Researcher: The target is an SSCRP protein from the fungus Trichoderma. Its sequence is: MVAFLNTKLAALSVLGLISSASAGIQLNAYTDGGCSNYAGQFNQPSNGVLTNWAVSGSNSANIANCDGYTWCDCYWWTGPNASGNMGYTAYGSNNCASAWGSGWKSVSCTYGYNGRRGKRVTAGTYEANL

The binder is a nanobody, starting from this sequence: QLQLQESGPGLVKPSETLSLTCTVSGGSVSSSDYLNSWIRQPPGKGLEWIGHIDYDRYTLYNPSLKNRVTISVDTSKNQFSLKLSSVTAADTAVYYCARFNKRSNPNQSRGQGTLVTVSS

Where does it sit?

Modeller: Across several strands and their neighbouring loops, a surface that includes target aromatics Y75, W77, Y88 and W100. Numbering is sequential along each chain, not by an antibody scheme. All structures and binding effects here are computed, not measured.

Researcher: With the starting design as the baseline, what does Y58D in CDR2 do?

Modeller: Binder Y58 rests against target T110 and T122. The substitution is predicted to weaken binding. The mutant has no reliable pose, but a short, charged aspartate probably cannot cover the threonines as a ring does.

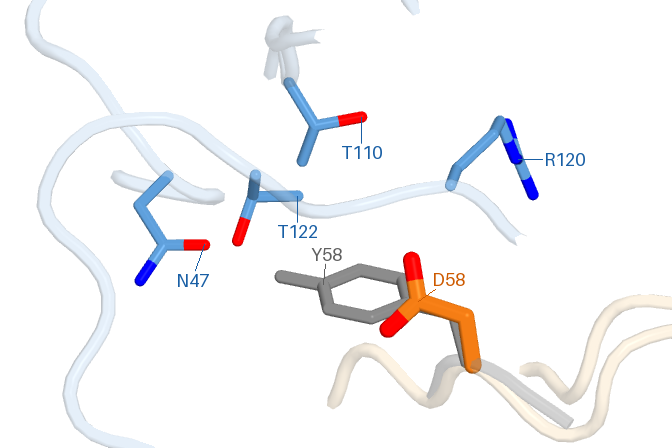
Y58D laid onto the baseline pose, with the old side chain gray, the new one orange, and target residues including T110, R120 and T122 blue. Only one of the repeated predictions is pictured each time, with dashes for its possible hydrogen bonds; only those that persist from model to model count as bonds in the text.

Researcher: What about K102N with P106F, in CDR3?

Modeller: K102 lies against target Y88, its backbone hydrogen-bonding to target N94, while P106 contacts target W100. This mutant is a far poorer predicted binder. It cannot be placed with confidence, so contacts do not show which substitution is responsible.

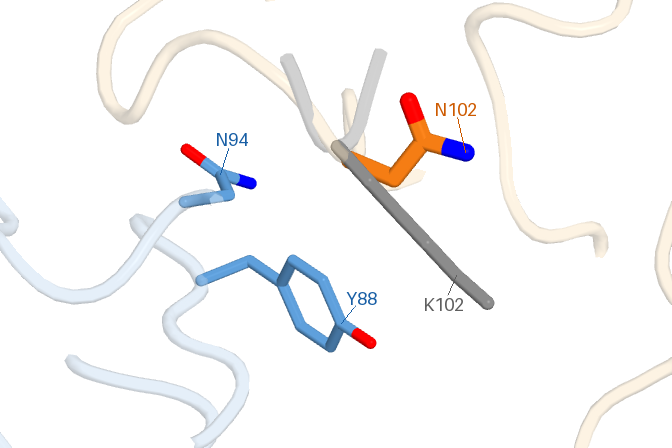
K102N beside target Y88 and N94.

Researcher: And Y58N with F100A?

Modeller: Y58 covers the two target threonines, and binder F100 in CDR3 spans target M86, G87 and Y88. The pair is less likely to bind, by the model. No dependable pose emerges; losing aromatic surface at either position might be the cause.

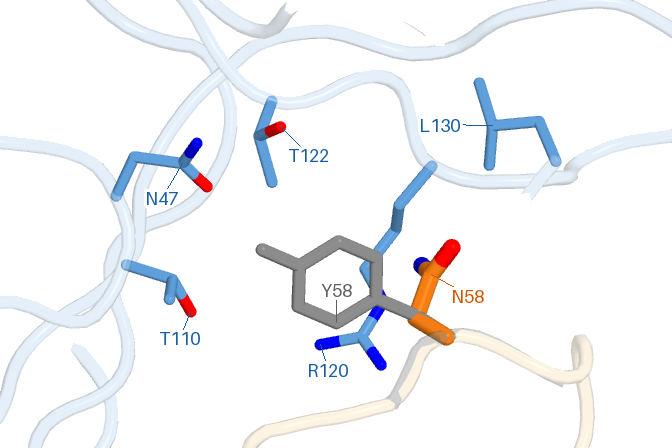
Y58N laid onto the baseline pose, near target T110, R120 and T122.

Researcher: How does P106V with N107K fare?

Modeller: P106 sits against target W100, and N107 only grazes target M86. Together the substitutions are predicted to strengthen binding, and both enter the baseline. V106 hardly reaches W100, but K107 lies against it and target N85. Binder N105 also moves its hydrogen bond from the backbone of target Y88 to that of S98. Lysine's long chain may suit the tryptophan ring, though neither substitution can be credited alone.

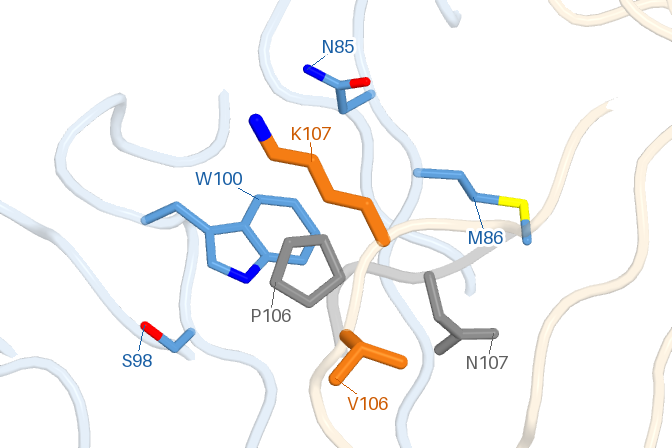
P106V and N107K with target N85, M86, S98 and W100.

Researcher: What happens with Y58F and K102Y?

Modeller: In this baseline, Y58 contacts target T110 and R120 and hydrogen-bonds to T122; K102 still meets target Y88 and N94. The model makes this mutant far less likely to bind. The nanobody shifts, bringing F58 against target W71 and R116. Y102 keeps the lysine's contacts and adds a hydrogen bond to target Y75, so local contacts do not readily explain the loss.

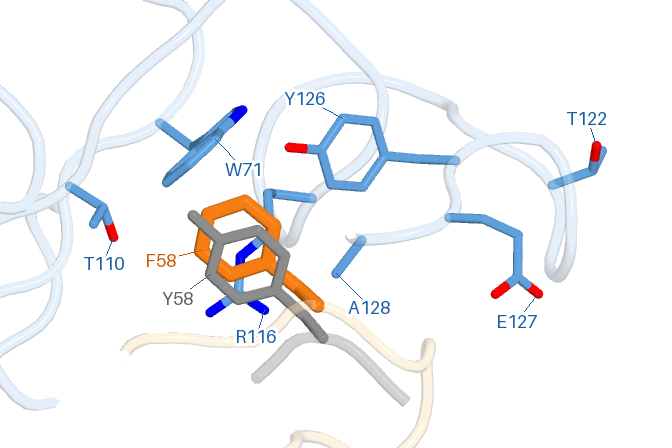
Y58F among target W71, T110, R116 and T122.

Researcher: And K102L with K107N, which restores that asparagine?

Modeller: K102 engages target Y88 and N94, and K107 target N85 and W100. Replacing both is predicted to weaken binding greatly. Without a trustworthy pose, I can only suggest that the length or charge of one or both lysines matters.

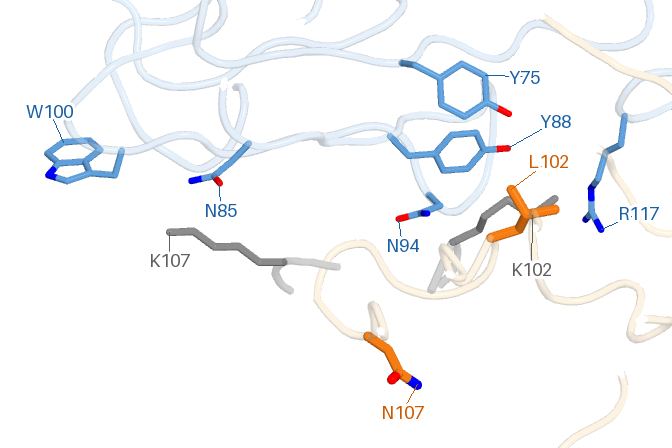
K102L and K107N with target N85, Y88, N94 and W100.

Researcher: Suppose Y58F is paired with R103K.

Modeller: Y58 touches target T110, R120 and T122, while R103 just brushes target N94. This is a better predicted binder and becomes the baseline. F58 loses the hydrogen bond to T122 but keeps all three neighbours and adds target W71. K103 remains peripheral. The patch may prefer a nonpolar ring, although R103K could contribute. The result also casts suspicion on K102Y in the earlier pairing.

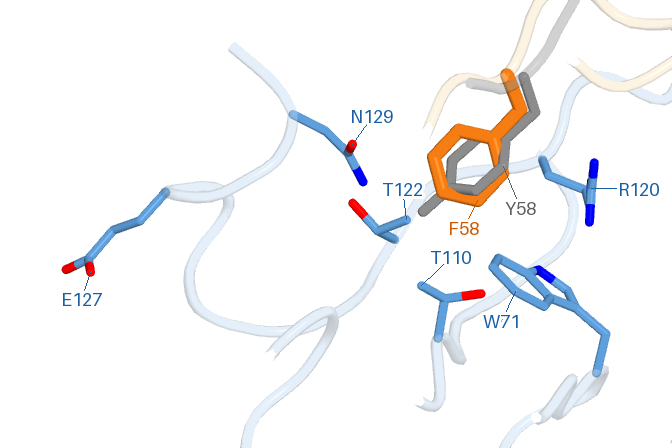
Y58F with target W71, T110, R120 and T122.

Researcher: What does F58I do from there?

Modeller: F58 nestles among target W71, T110, R120 and T122. Predicted binding is about unchanged, so the baseline keeps phenylalanine. Isoleucine retains those neighbours except T110, suggesting that nonpolar bulk can serve without a ring. Binder N105 loses its links to target S98 and W100, with no evident net cost.

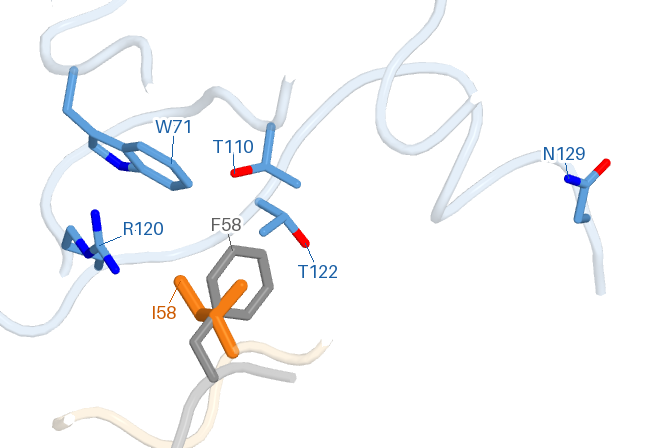
F58I with target W71, T110, R120 and T122.

Researcher: And Q108L, in CDR3?

Modeller: Q108 makes only glancing contact with target M86. Leucine is predicted to weaken binding sharply. It finds no stable partner, the pose moves, and binder framework residue W49 loses its backbone hydrogen bond with target A82. Glutamine may help position the loop, despite touching so little.

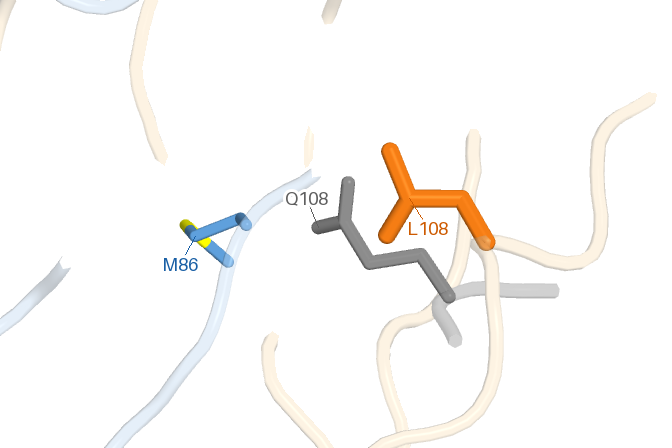
Q108L beside target M86.

Researcher: How about L35N in CDR1, with V106I?

Modeller: L35 leans on target Y75 and M86, and V106 skims target W100. The result is a much poorer predicted binder. N35 hydrogen-bonds to Y75 but leaves M86, and I106 has no lasting contact. In the shifted pose, binder L60 also leaves Y75. Disturbed nonpolar packing around that ring is a plausible cause, but the substitutions are not separated.

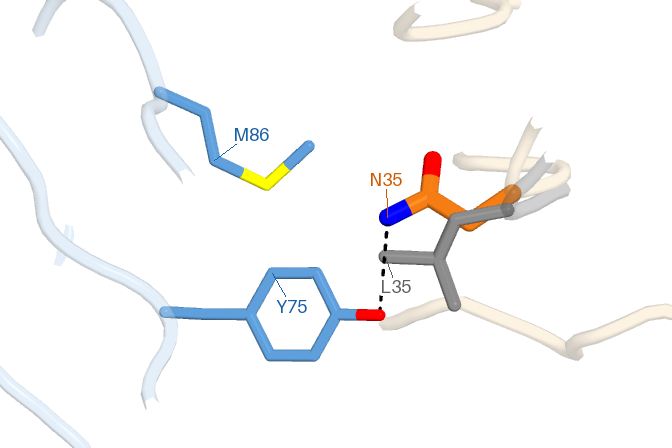
L35N beside target Y75 and M86.

Researcher: What comes of F100N?

Modeller: Binder F100 lies over target M86, G87 and Y88. With asparagine the nanobody is more likely to bind, by the model, and this becomes the baseline. N100 hydrogen-bonds to the backbone of M86, although binder L35 loses its M86 contact. This strand seems to reward a polar partner for its backbone, which the earlier alanine's side chain could not supply.

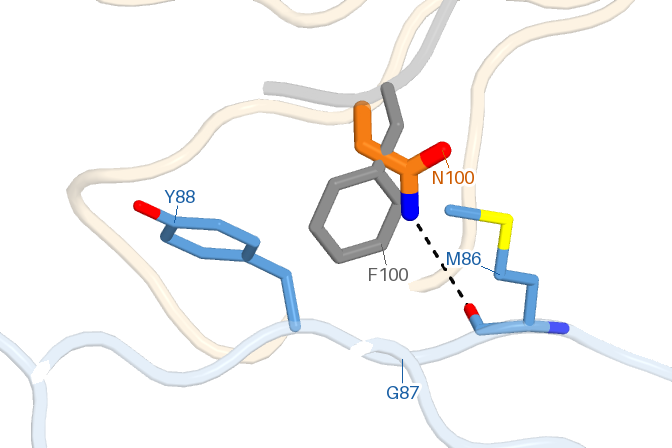
F100N with target M86, G87 and Y88.

Researcher: And S104K with K107S?

Modeller: S104 is at the fringe of target N94, and K107 rests on target W100. The combination is predicted to weaken binding greatly. K104 has no steady partner, and S107 merely grazes target M86. The pose shifts, and binder H52 gains a hydrogen bond to target Y75. Losing lysine's packing on W100 may matter, as may altering the loop at 104.

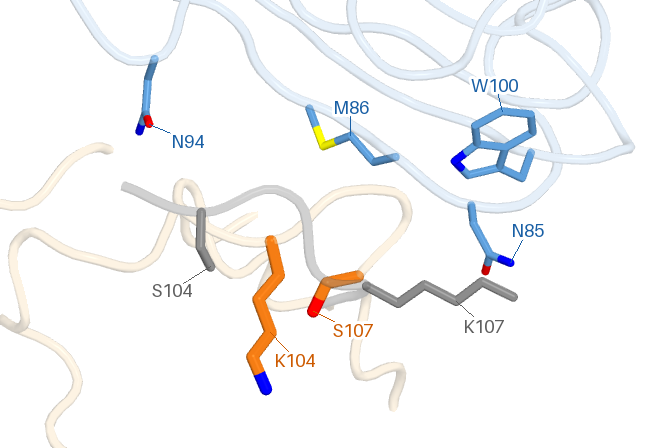
S104K and K107S with target N85, M86, N94 and W100.

Researcher: What if K107S comes with Q108P?

Modeller: K107 contacts target W100, and Q108 now rests against target M86. By the model, this mutant is far less likely to bind. Neither new residue holds a contact, and binder N100 touches M86 without its hydrogen bond. Serine is probably too short to reach W100, and proline may distort the loop; either could be responsible.

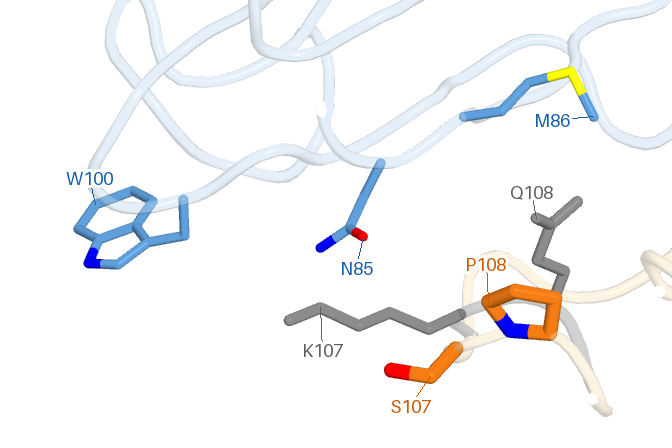
K107S and Q108P with target N85, M86 and W100.

Researcher: What about N105I?

Modeller: N105 sits against target S98 and hydrogen-bonds to its backbone, while its own backbone bonds to target W100. Isoleucine gives a far poorer predicted binder, with no reliable pose. Since F58I loses those bonds without a net penalty, their loss may not be the whole reason; a branched, nonpolar side chain may also fit this loop badly.

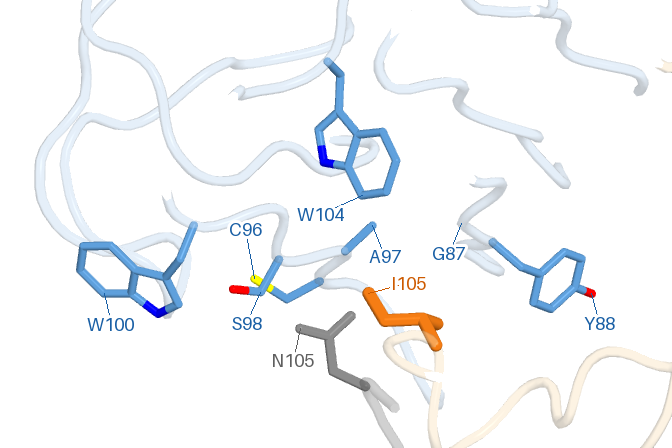
N105I among target Y88, A97, S98 and W100.

Researcher: And S104G?

Modeller: S104 scarcely touches target N94. Glycine is predicted to weaken binding by a large margin. It makes no steady contact, and hydrogen bonds disappear between binder N100 and target M86, and between binder N105 and target W100. Serine may support the loop's shape, which would also fit the result with S104K.

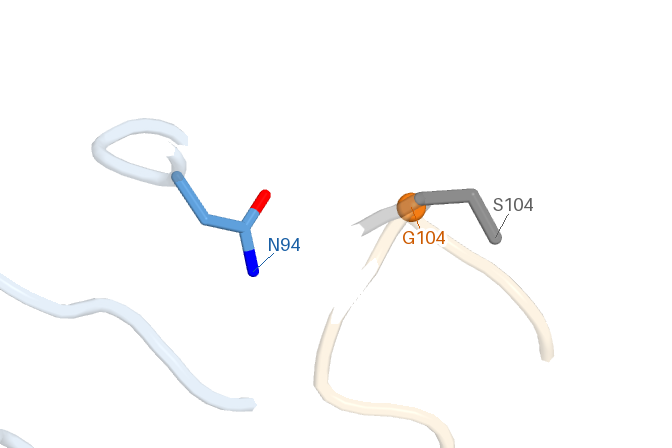
S104G beside target N94.

Researcher: Which design comes out best overall?

Modeller: The one carrying Y58F, F100N, R103K, P106V and N107K, a far better predicted binder than the start, with a confidently modelled interface. Its sequence is: QLQLQESGPGLVKPSETLSLTCTVSGGSVSSSDYLNSWIRQPPGKGLEWIGHIDYDRFTLYNPSLKNRVTISVDTSKNQFSLKLSSVTAADTAVYYCARNNKKSNVKQSRGQGTLVTVSS

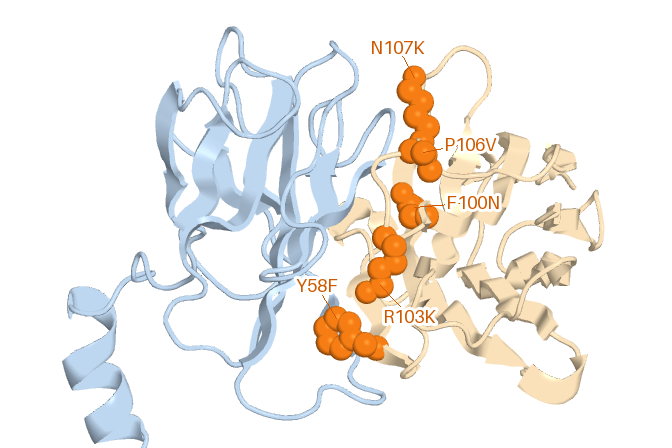
The final complex, with the target pale blue, the binder pale orange, and side chains that differ from the start as orange spheres.

Researcher: So what does this target want from a binder?

Modeller: The predictions favor nonpolar bulk at binder position 58, phenylalanine or isoleucine, against target W71, with binder L35, H52 and L60 around target Y75. In the final model, binder L47 and W49 pair backbones with target G84 and A82, binder T59 and Y61 do so along target K119 to V121, and binder D54 and D56 form salt bridges with target R116. Of these positions only 35 and 58 are varied, so preferences at the others are untested.

In CDR3, the predictions favor asparagines at 100 and 105 to bond with the target's backbone, and serine at 104 and glutamine at 108, perhaps for loop shape. Lysines at 102 and 107, against target Y88 and W100, also appear favored, though that evidence comes from paired substitutions. The predictions argue against small polar residues at 58, isoleucine at 105, glycine at 104 and leucine at 108, and against assuming that a loop residue is free to change because it hardly touches the target.